User: The target is VapC, a bacterial ribonuclease. Where does this minibinder sit on it?

Target sequence: MILIDSDVLLDVALRQEPFFRESATFLLEAERSPEPACIAWHSVSNVYYVARRRDPDADARGFILSLLEWAAISPTSTESVRYAASLPMDDFEDALQVAAAEACGARHIVTRNLRDYERSPIRAIGPQEALGEAH

Starting binder: MEEYEVLEEMTLEEFIERIKDAFREHGIDPNSPEARAALFKVALLLEAKEGEPVTITMPAKLLKKVRGAIPRYAMLKDGIVHVIRFDDEEQ

A model of the two together, with the target as the first chain:
């Protein structure tokens, strides 16, 4: 089980160079992998809102629907938010990602922003490393 | 390196519209959730593999309905989709 961070999803949704090709390749390969993947509930909102703000004609719902064909939403709860609030992390949105990873039993968080997860109890890895470790 | 023949050239927008037309001709609403997801993935595959030939894929239930009406192989390069056929392909 892996959790896919919002930044990887946004790279694809926004066609954001220079990260687009790496993040898109990761998502395409993750769909083909037998290892299950989760996305945090709040990441769906971030993806939709940011994509629509940058390009109102973008099919943000099409992207979300394509993700949900193979990835699941992490089953977070009230206790997940309490857990996130207790973490020694500077960015609360990142703490919520860690809580989502905990709720789905993820071994890794896949993110481009490894430094933001230095104090995370769940190991963060980049998209390129995740492609080499797909189990 | 596989050798291939370019059959057609069009923009990515034109290529996606061609697939939407095939959906319409075969009773698939291009605005349905399944069709929107498939169209997004086709565009994503071409963009992520720019400069490389790819197999056009979608969920089997959609592909069964439009098989033969959509291109099998394509490559996006410099904003142009090249519909291709490999020279050793049995067709």
């Amino acid at each position: 089980m892996i959790l896919i961070d919002s930044d990887v999803l946004l790279d694809v949704a926004l066609r954001q160079e220079p990260f687009f090709r790496e993040s898109a390749t990761f998502l395409l390969e993750a769909e083909r992998s037998p290892e299950p993947a989760c996305i945090a509930w709040h990441s769906v909102s971030n993806v939709y809102y940011v994509a629509r703000r940058r390009d109102p004609d973008a099919d943000a719902r099409g992207f979300i629907l394509s993700l949900l064909e193979w990835a699941a939403i992490s089953p977070t709860s009230t206790e997940s938010v309490r857990y996130a609030a207790s973490l020694p992390m500077d960015d609360f949105e990142d703490a919520l990602q860690v809580a989502a990873a905990e709720a789905c039993g993820a071994r890794h968080i896949v993110t481009r922003n490894l430094r933001d997860y230095e104090r995370s109890p769940i190991r963060a890895i980049g998209p390129q490393e995740a492609l080499g470790e797909a189990h | 390196m596989e050798e291939y023949e370019v059959l057609e050239e069009m923009t990515l927008e034109e290529f996606i519209e061609r697939i939407k037309d095939a959906f319409r001709e075969h009773g698939i609403d291009p605005n349905s959730p399944e069709a929107r997801a498939a169209l997004f993935k086709v565009a994503l595959l071409l963009e992520a593999k720019e400069g490389e030939p790819v197999t056009i894929t979608m969920p089997a239930k959609l592909l069964k309905k439009v098989r033969g009406a959509i291109p099998r192989y394509a490559m996006l390069k410099d904003g142009i989709v090249h519909v291709i056929r490999f020279d050793d392909e049995e067709q």

Reply: The site is mostly helical. It includes the target's hydrophobic V12, F20, L28, F63 and L65, along with charged residues such as R15, R21, E31, D59 and E69. Every structure and outcome here is computed, with nothing measured.

The binder approaches with its second helix. Its P33, A37, F40 and L44 provide packing, while R36, K41 and E47 form salt bridges. Binder A48 and E50 make backbone hydrogen bonds to target R21.

User: With that binder as the parent sequence, what do F40V and K41H do?

Reply: They are predicted to weaken binding greatly. In the parent, F40 lies against target G62 and F63, while K41 pairs with target E31 and E69 and touches S66. The mutant cannot be placed reliably. Valine probably leaves the ring's space underfilled, and histidine is shorter than lysine and mostly neutral, but their effects cannot be separated.

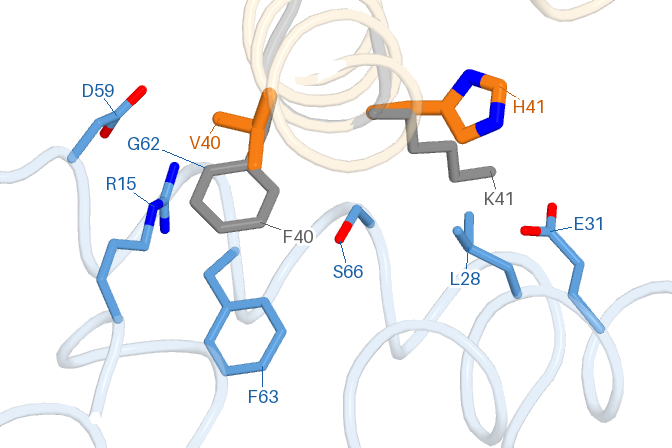
F40V and K41H are overlaid on the parent's pose near target E31, G62 and F63, with old side chains gray, new ones orange and target residues blue. Dashes in these pictures mark polar contacts in a single prediction; some don't hold up in repeat predictions, and the text doesn't count them.

User: What about P33F, E34V and E50S?

Reply: This mutant comes out behind in the prediction. The parent's P33 rests on target L65, E34 grazes target E69, and E50 has its backbone bond to target R21. No dependable arrangement emerges for the mutant, so the cause is unclear.

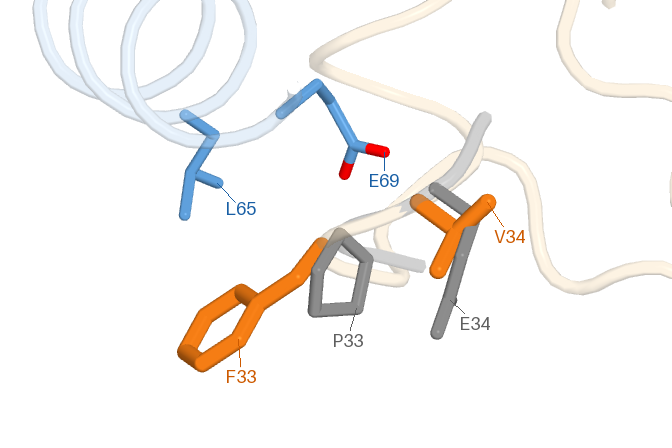
P33F and E34V are shown beside target L65 and E69.

User: How do R36D, L45K and A48I fare?

Reply: Predicted binding is reduced, and the mutant's position is uncertain. Aspartate puts a negative charge where R36 pairs with target D59, which could cause repulsion. The other changes may contribute by adding charge near target L28 and bulk beside the backbone bond to target R21.

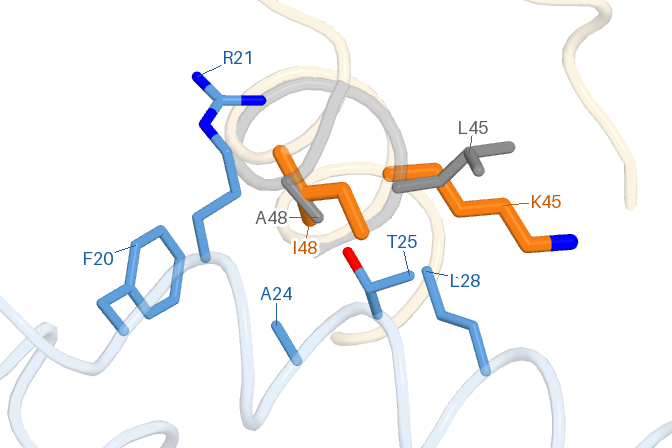
A48I and L45K appear with target R21, A24, T25 and L28.

User: And R36Y alone?

Reply: It is computed to be unfavorable. Tyrosine cannot reproduce the salt bridge to target D59, which suggests that arginine's charge is useful here, although the mutant has no trustworthy placement to confirm it.

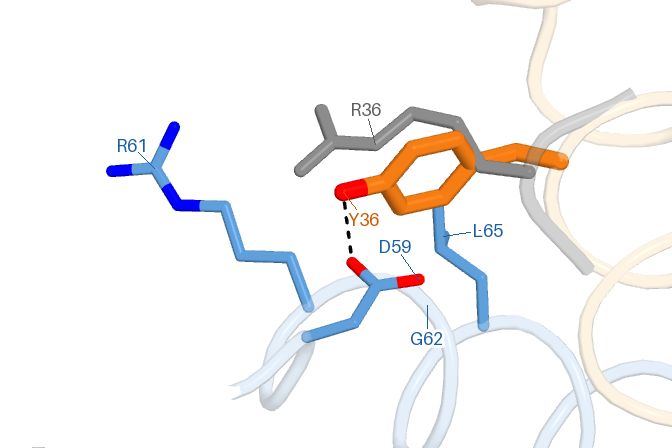
R36Y is shown near target D59, R61, G62 and L65.

User: What happens with A37T, F40M and L45F?

Reply: Together they are expected to hurt. T37 keeps alanine's contacts with target S66 and E69, but both it and binder P33 lose target L65. M40 retains target G62 and F63 and adds D59, while F45 settles against target L28, which leucine only brushes. The lost L65 packing or the missing ring at position 40 may outweigh those gains.

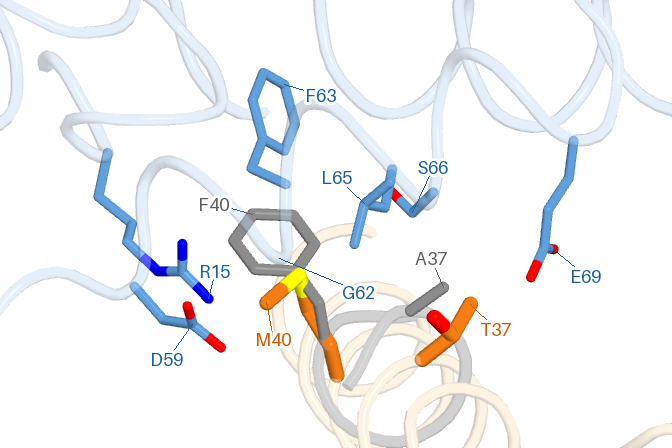
F40M and A37T are drawn with target D59, G62, F63, L65, S66 and E69.

User: What do L45S and K49Y do?

Reply: Predicted binding is improved, and both changes enter the parent sequence. K49 only skims target R21 and T25, whereas Y49 lies against target T25 and L28 and hydrogen-bonds to E29. Tyrosine suits such a mixed surface, offering a ring for packing and a hydroxyl for the carboxylate. S45, like leucine, hardly reaches target L28. The contacts point toward Y49, though the pair does not isolate it.

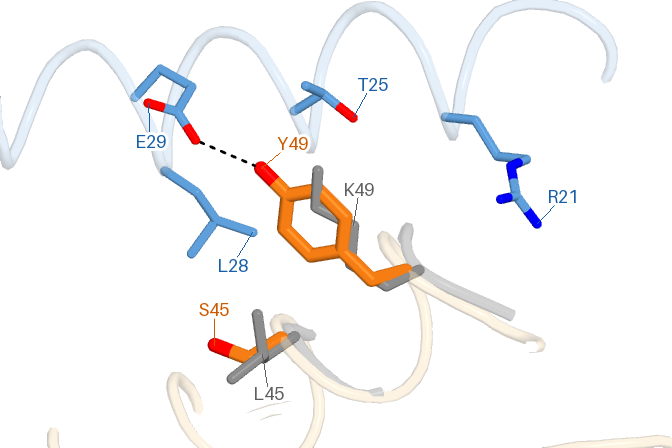
K49Y and L45S appear beside target R21, T25, L28 and E29.

User: How about A43R?

Reply: It comes out far behind the new parent in the prediction. Binder A43 has no consistent contact with the target, and the mutant's placement is unresolved, so contacts do not explain this. One possibility is that a long, positive side chain is poorly tolerated near target R15.

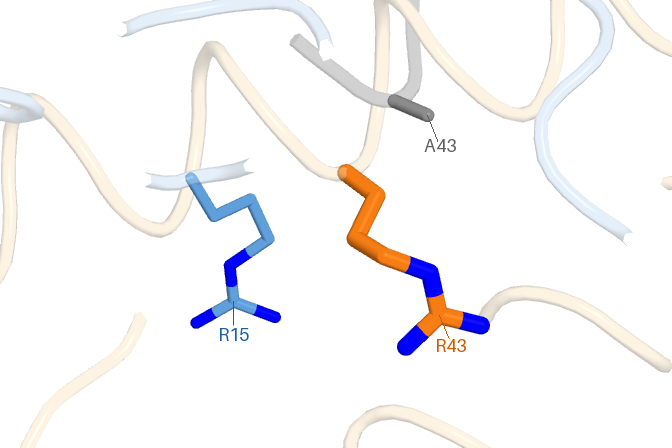
A43R is shown with target R15.

User: What does F40Y do?

Reply: This change is predicted to strengthen binding and is carried forward. The ring still covers target G62 and F63, and the residue now also meets target S66 and hydrogen-bonds to R15. The only addition is a hydroxyl, so the benefit plausibly comes from reaching a polar partner while preserving the aromatic packing.

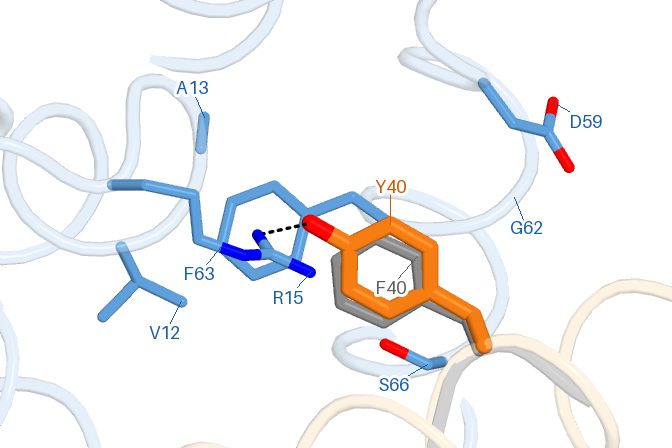
F40Y is drawn among target R15, G62, F63 and S66.

User: What about Y40F, K41E and Y49I?

Reply: Predicted binding is sharply reduced, with no reliable model of the complex. The changes remove the hydroxyls that bond to target R15 and E29. They also reverse the charge of binder K41, which pairs with target E31, so attraction may become repulsion. Any of these could contribute.

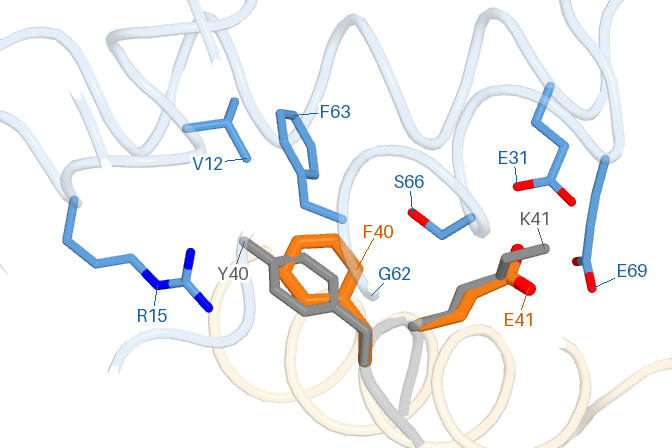
Y40F and K41E are overlaid on the parent's pose near target R15, E31, F63 and E69.

User: And T57E, in a binder loop?

Reply: Predicted binding is essentially unchanged, so the parent sequence keeps threonine. T57 has no lasting target contact, and glutamate only brushes target R32. The charges are complementary, but such a glancing approach seems to add little.

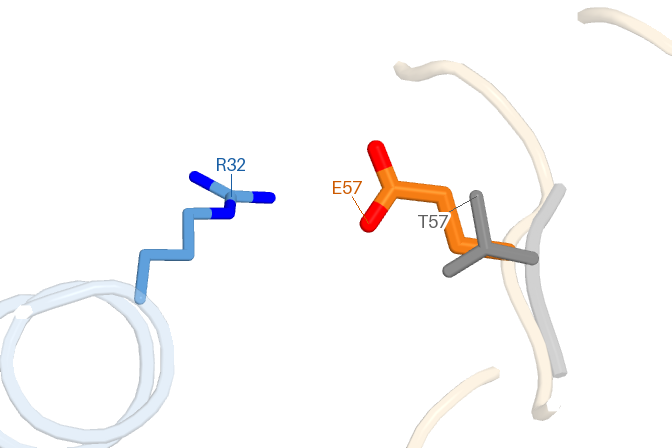
T57E is shown near target R32.

User: How do P33V, R36M and E47D compare?

Reply: They are computed to be strongly unfavorable. V33 keeps the packing on target L65. M36 lies against target A58, R61 and L65 but gives up the salt bridge to D59. D47 preserves the bridge to target R15 and the contact with F20, adding a backbone bond to R21. Losing the D59 pairing is a plausible cause, consistent with the other replacements of R36, but it is not isolated here.

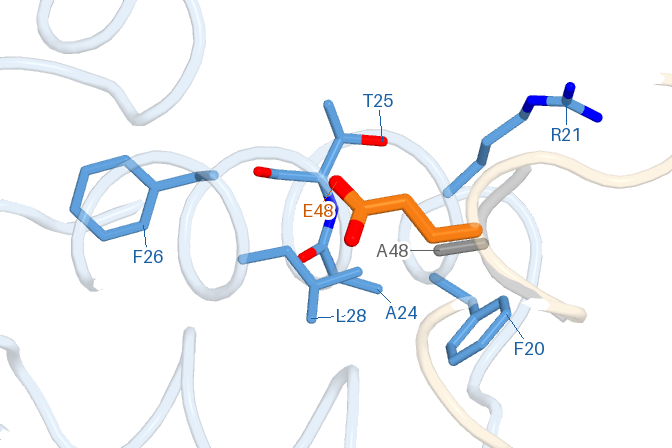
A48E is overlaid on the parent's pose near target F20, R21, A24 and T25.

User: Before that trio in the order comes A48E alone. What does it do against the same parent sequence?

Reply: It is expected to hurt badly. Binder A48 nestles against target A24 while making its backbone bond to R21. A larger, charged side chain may not fit at such a close approach, although the mutant cannot be positioned with confidence. The earlier mutant containing A48I fits that reading. Neither A48E nor the trio of P33V, R36M and E47D is carried forward.

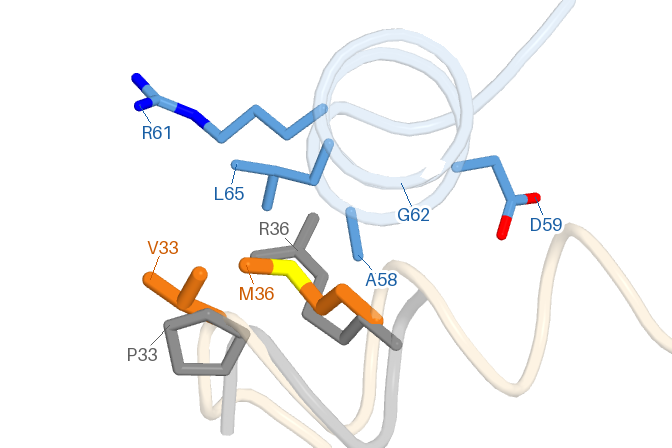
R36M and P33V appear with target A58, D59, R61 and L65.

User: What happens with E34S, T57E and P59S?

Reply: This mutant comes out ahead in the prediction and becomes the parent sequence. E57 now forms a salt bridge with target R32. S34 loses glutamate's faint contact with target E69, while S59 grazes E69 much as proline does. Since T57E alone makes little difference, the serines seem to matter, perhaps by loosening the loop or removing a negative charge near target E69.

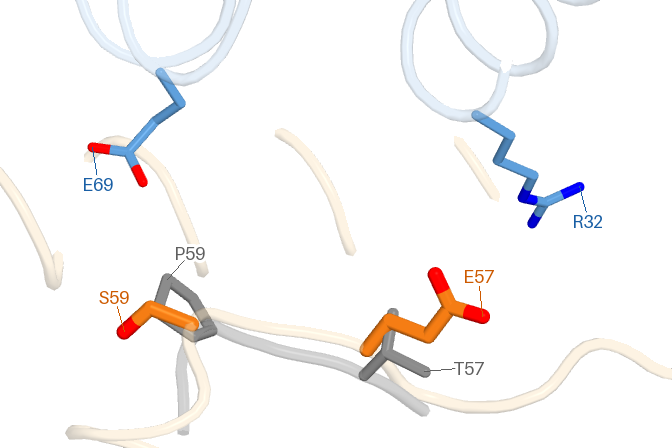
T57E and P59S are drawn with target R32 and E69.

User: What about Y40W and Y49K?

Reply: They are predicted to weaken binding substantially. W40 spreads across target V12, R15, D59, G62 and F63 and bonds to the D59 backbone, but loses tyrosine's hydrogen bond to R15 and its contact with S66. K49 lets go of target T25, L28 and E29, and binder A48 slips off target A24. The broader ring apparently does not offset these losses, though its own effect is unknown.

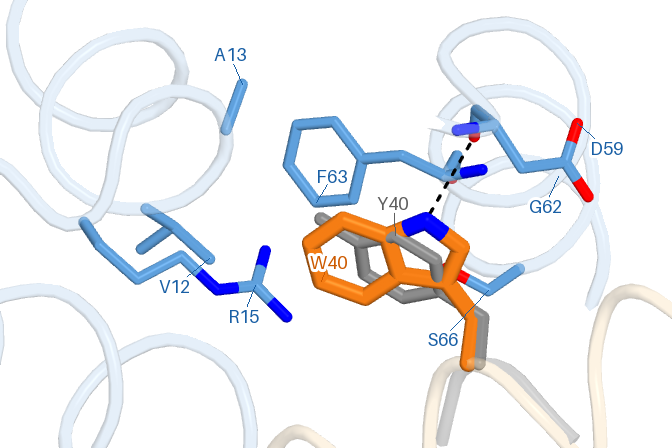
Y40W is shown among target V12, R15, D59, G62 and F63.

User: And Y40F, S45A and Y49Q?

Reply: The prediction puts this mutant far behind. F40 keeps target G62 and F63 but lacks the bond to R15. A45 hardly reaches target L28, against which S45 now rests in the parent, and Q49 only skims target R21 and L28. Binder E57 also loses target R32, and R36 loses target L65. New contacts from binder K41 to target S66 and E69, and from L44 to target A24, do not appear to compensate. This again suggests value in the tyrosines, without separating their contributions.

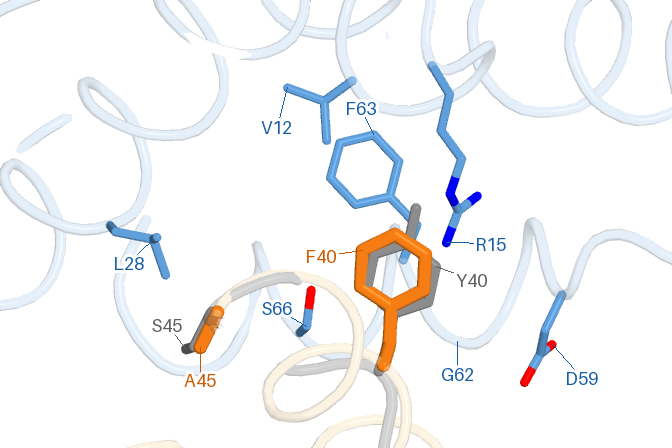
Y40F and S45A appear beside target R15, L28, G62 and F63.

User: What do Y40H and K41N do?

Reply: Predicted binding is greatly reduced, and the mutant finds no convincing placement. Histidine may be too short to reproduce tyrosine's packing and its bond to target R15, while neutral asparagine cannot keep the salt bridge with target E31.

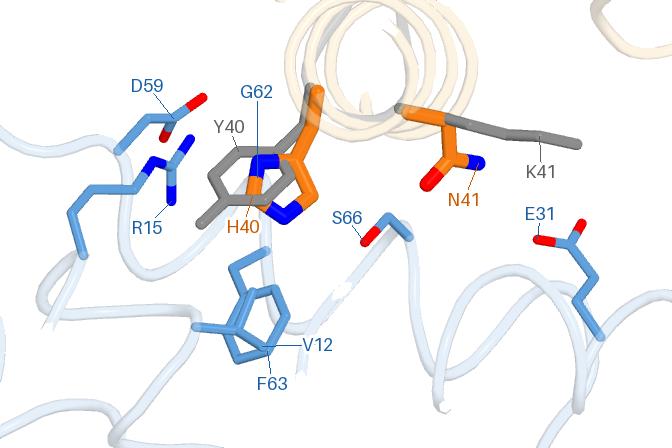
Y40H and K41N are overlaid on the parent's pose near target R15, E31, G62 and F63.

User: Which design is best overall?

Reply: It carries E34S, F40Y, L45S, K49Y, T57E and P59S. It comes out far ahead of the starting binder in the prediction, with a confidently modelled interface.

Final binder: MEEYEVLEEMTLEEFIERIKDAFREHGIDPNSPSARAALYKVALSLEAYEGEPVTIEMSAKLLKKVRGAIPRYAMLKDGIVHVIRFDDEEQ

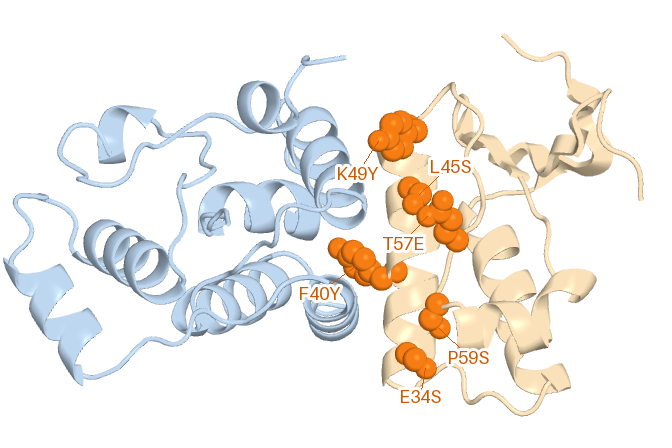
The whole final complex shows the target in pale blue and the binder in pale orange, with side chains that differ from the start as orange spheres.

User: What does this target want from a binder?

Reply: The predictions favor a helix that combines close packing with matched charges. Binder P33 and A37 cover target L65, and hydrophobic L44 meets target V12, F20 and L28. Tyrosine is favored at binder position 40 and, on less direct evidence, at 49, with rings that pack and hydroxyls that can reach target R15 and E29 respectively. Small S45 and A48 sit against target L28 and A24.

Around this core, the favored design pairs binder R36 with target D59, K41 with target E31 and E47 with target R15. Its loop glutamates E52 and E57 pair with target R21 and R32, the latter only in the company of S34 and S59. The predictions argue against large charged residues at binder positions 43 and 48, and against combinations that remove the positive charge at 36 or 41 or replace the tyrosines.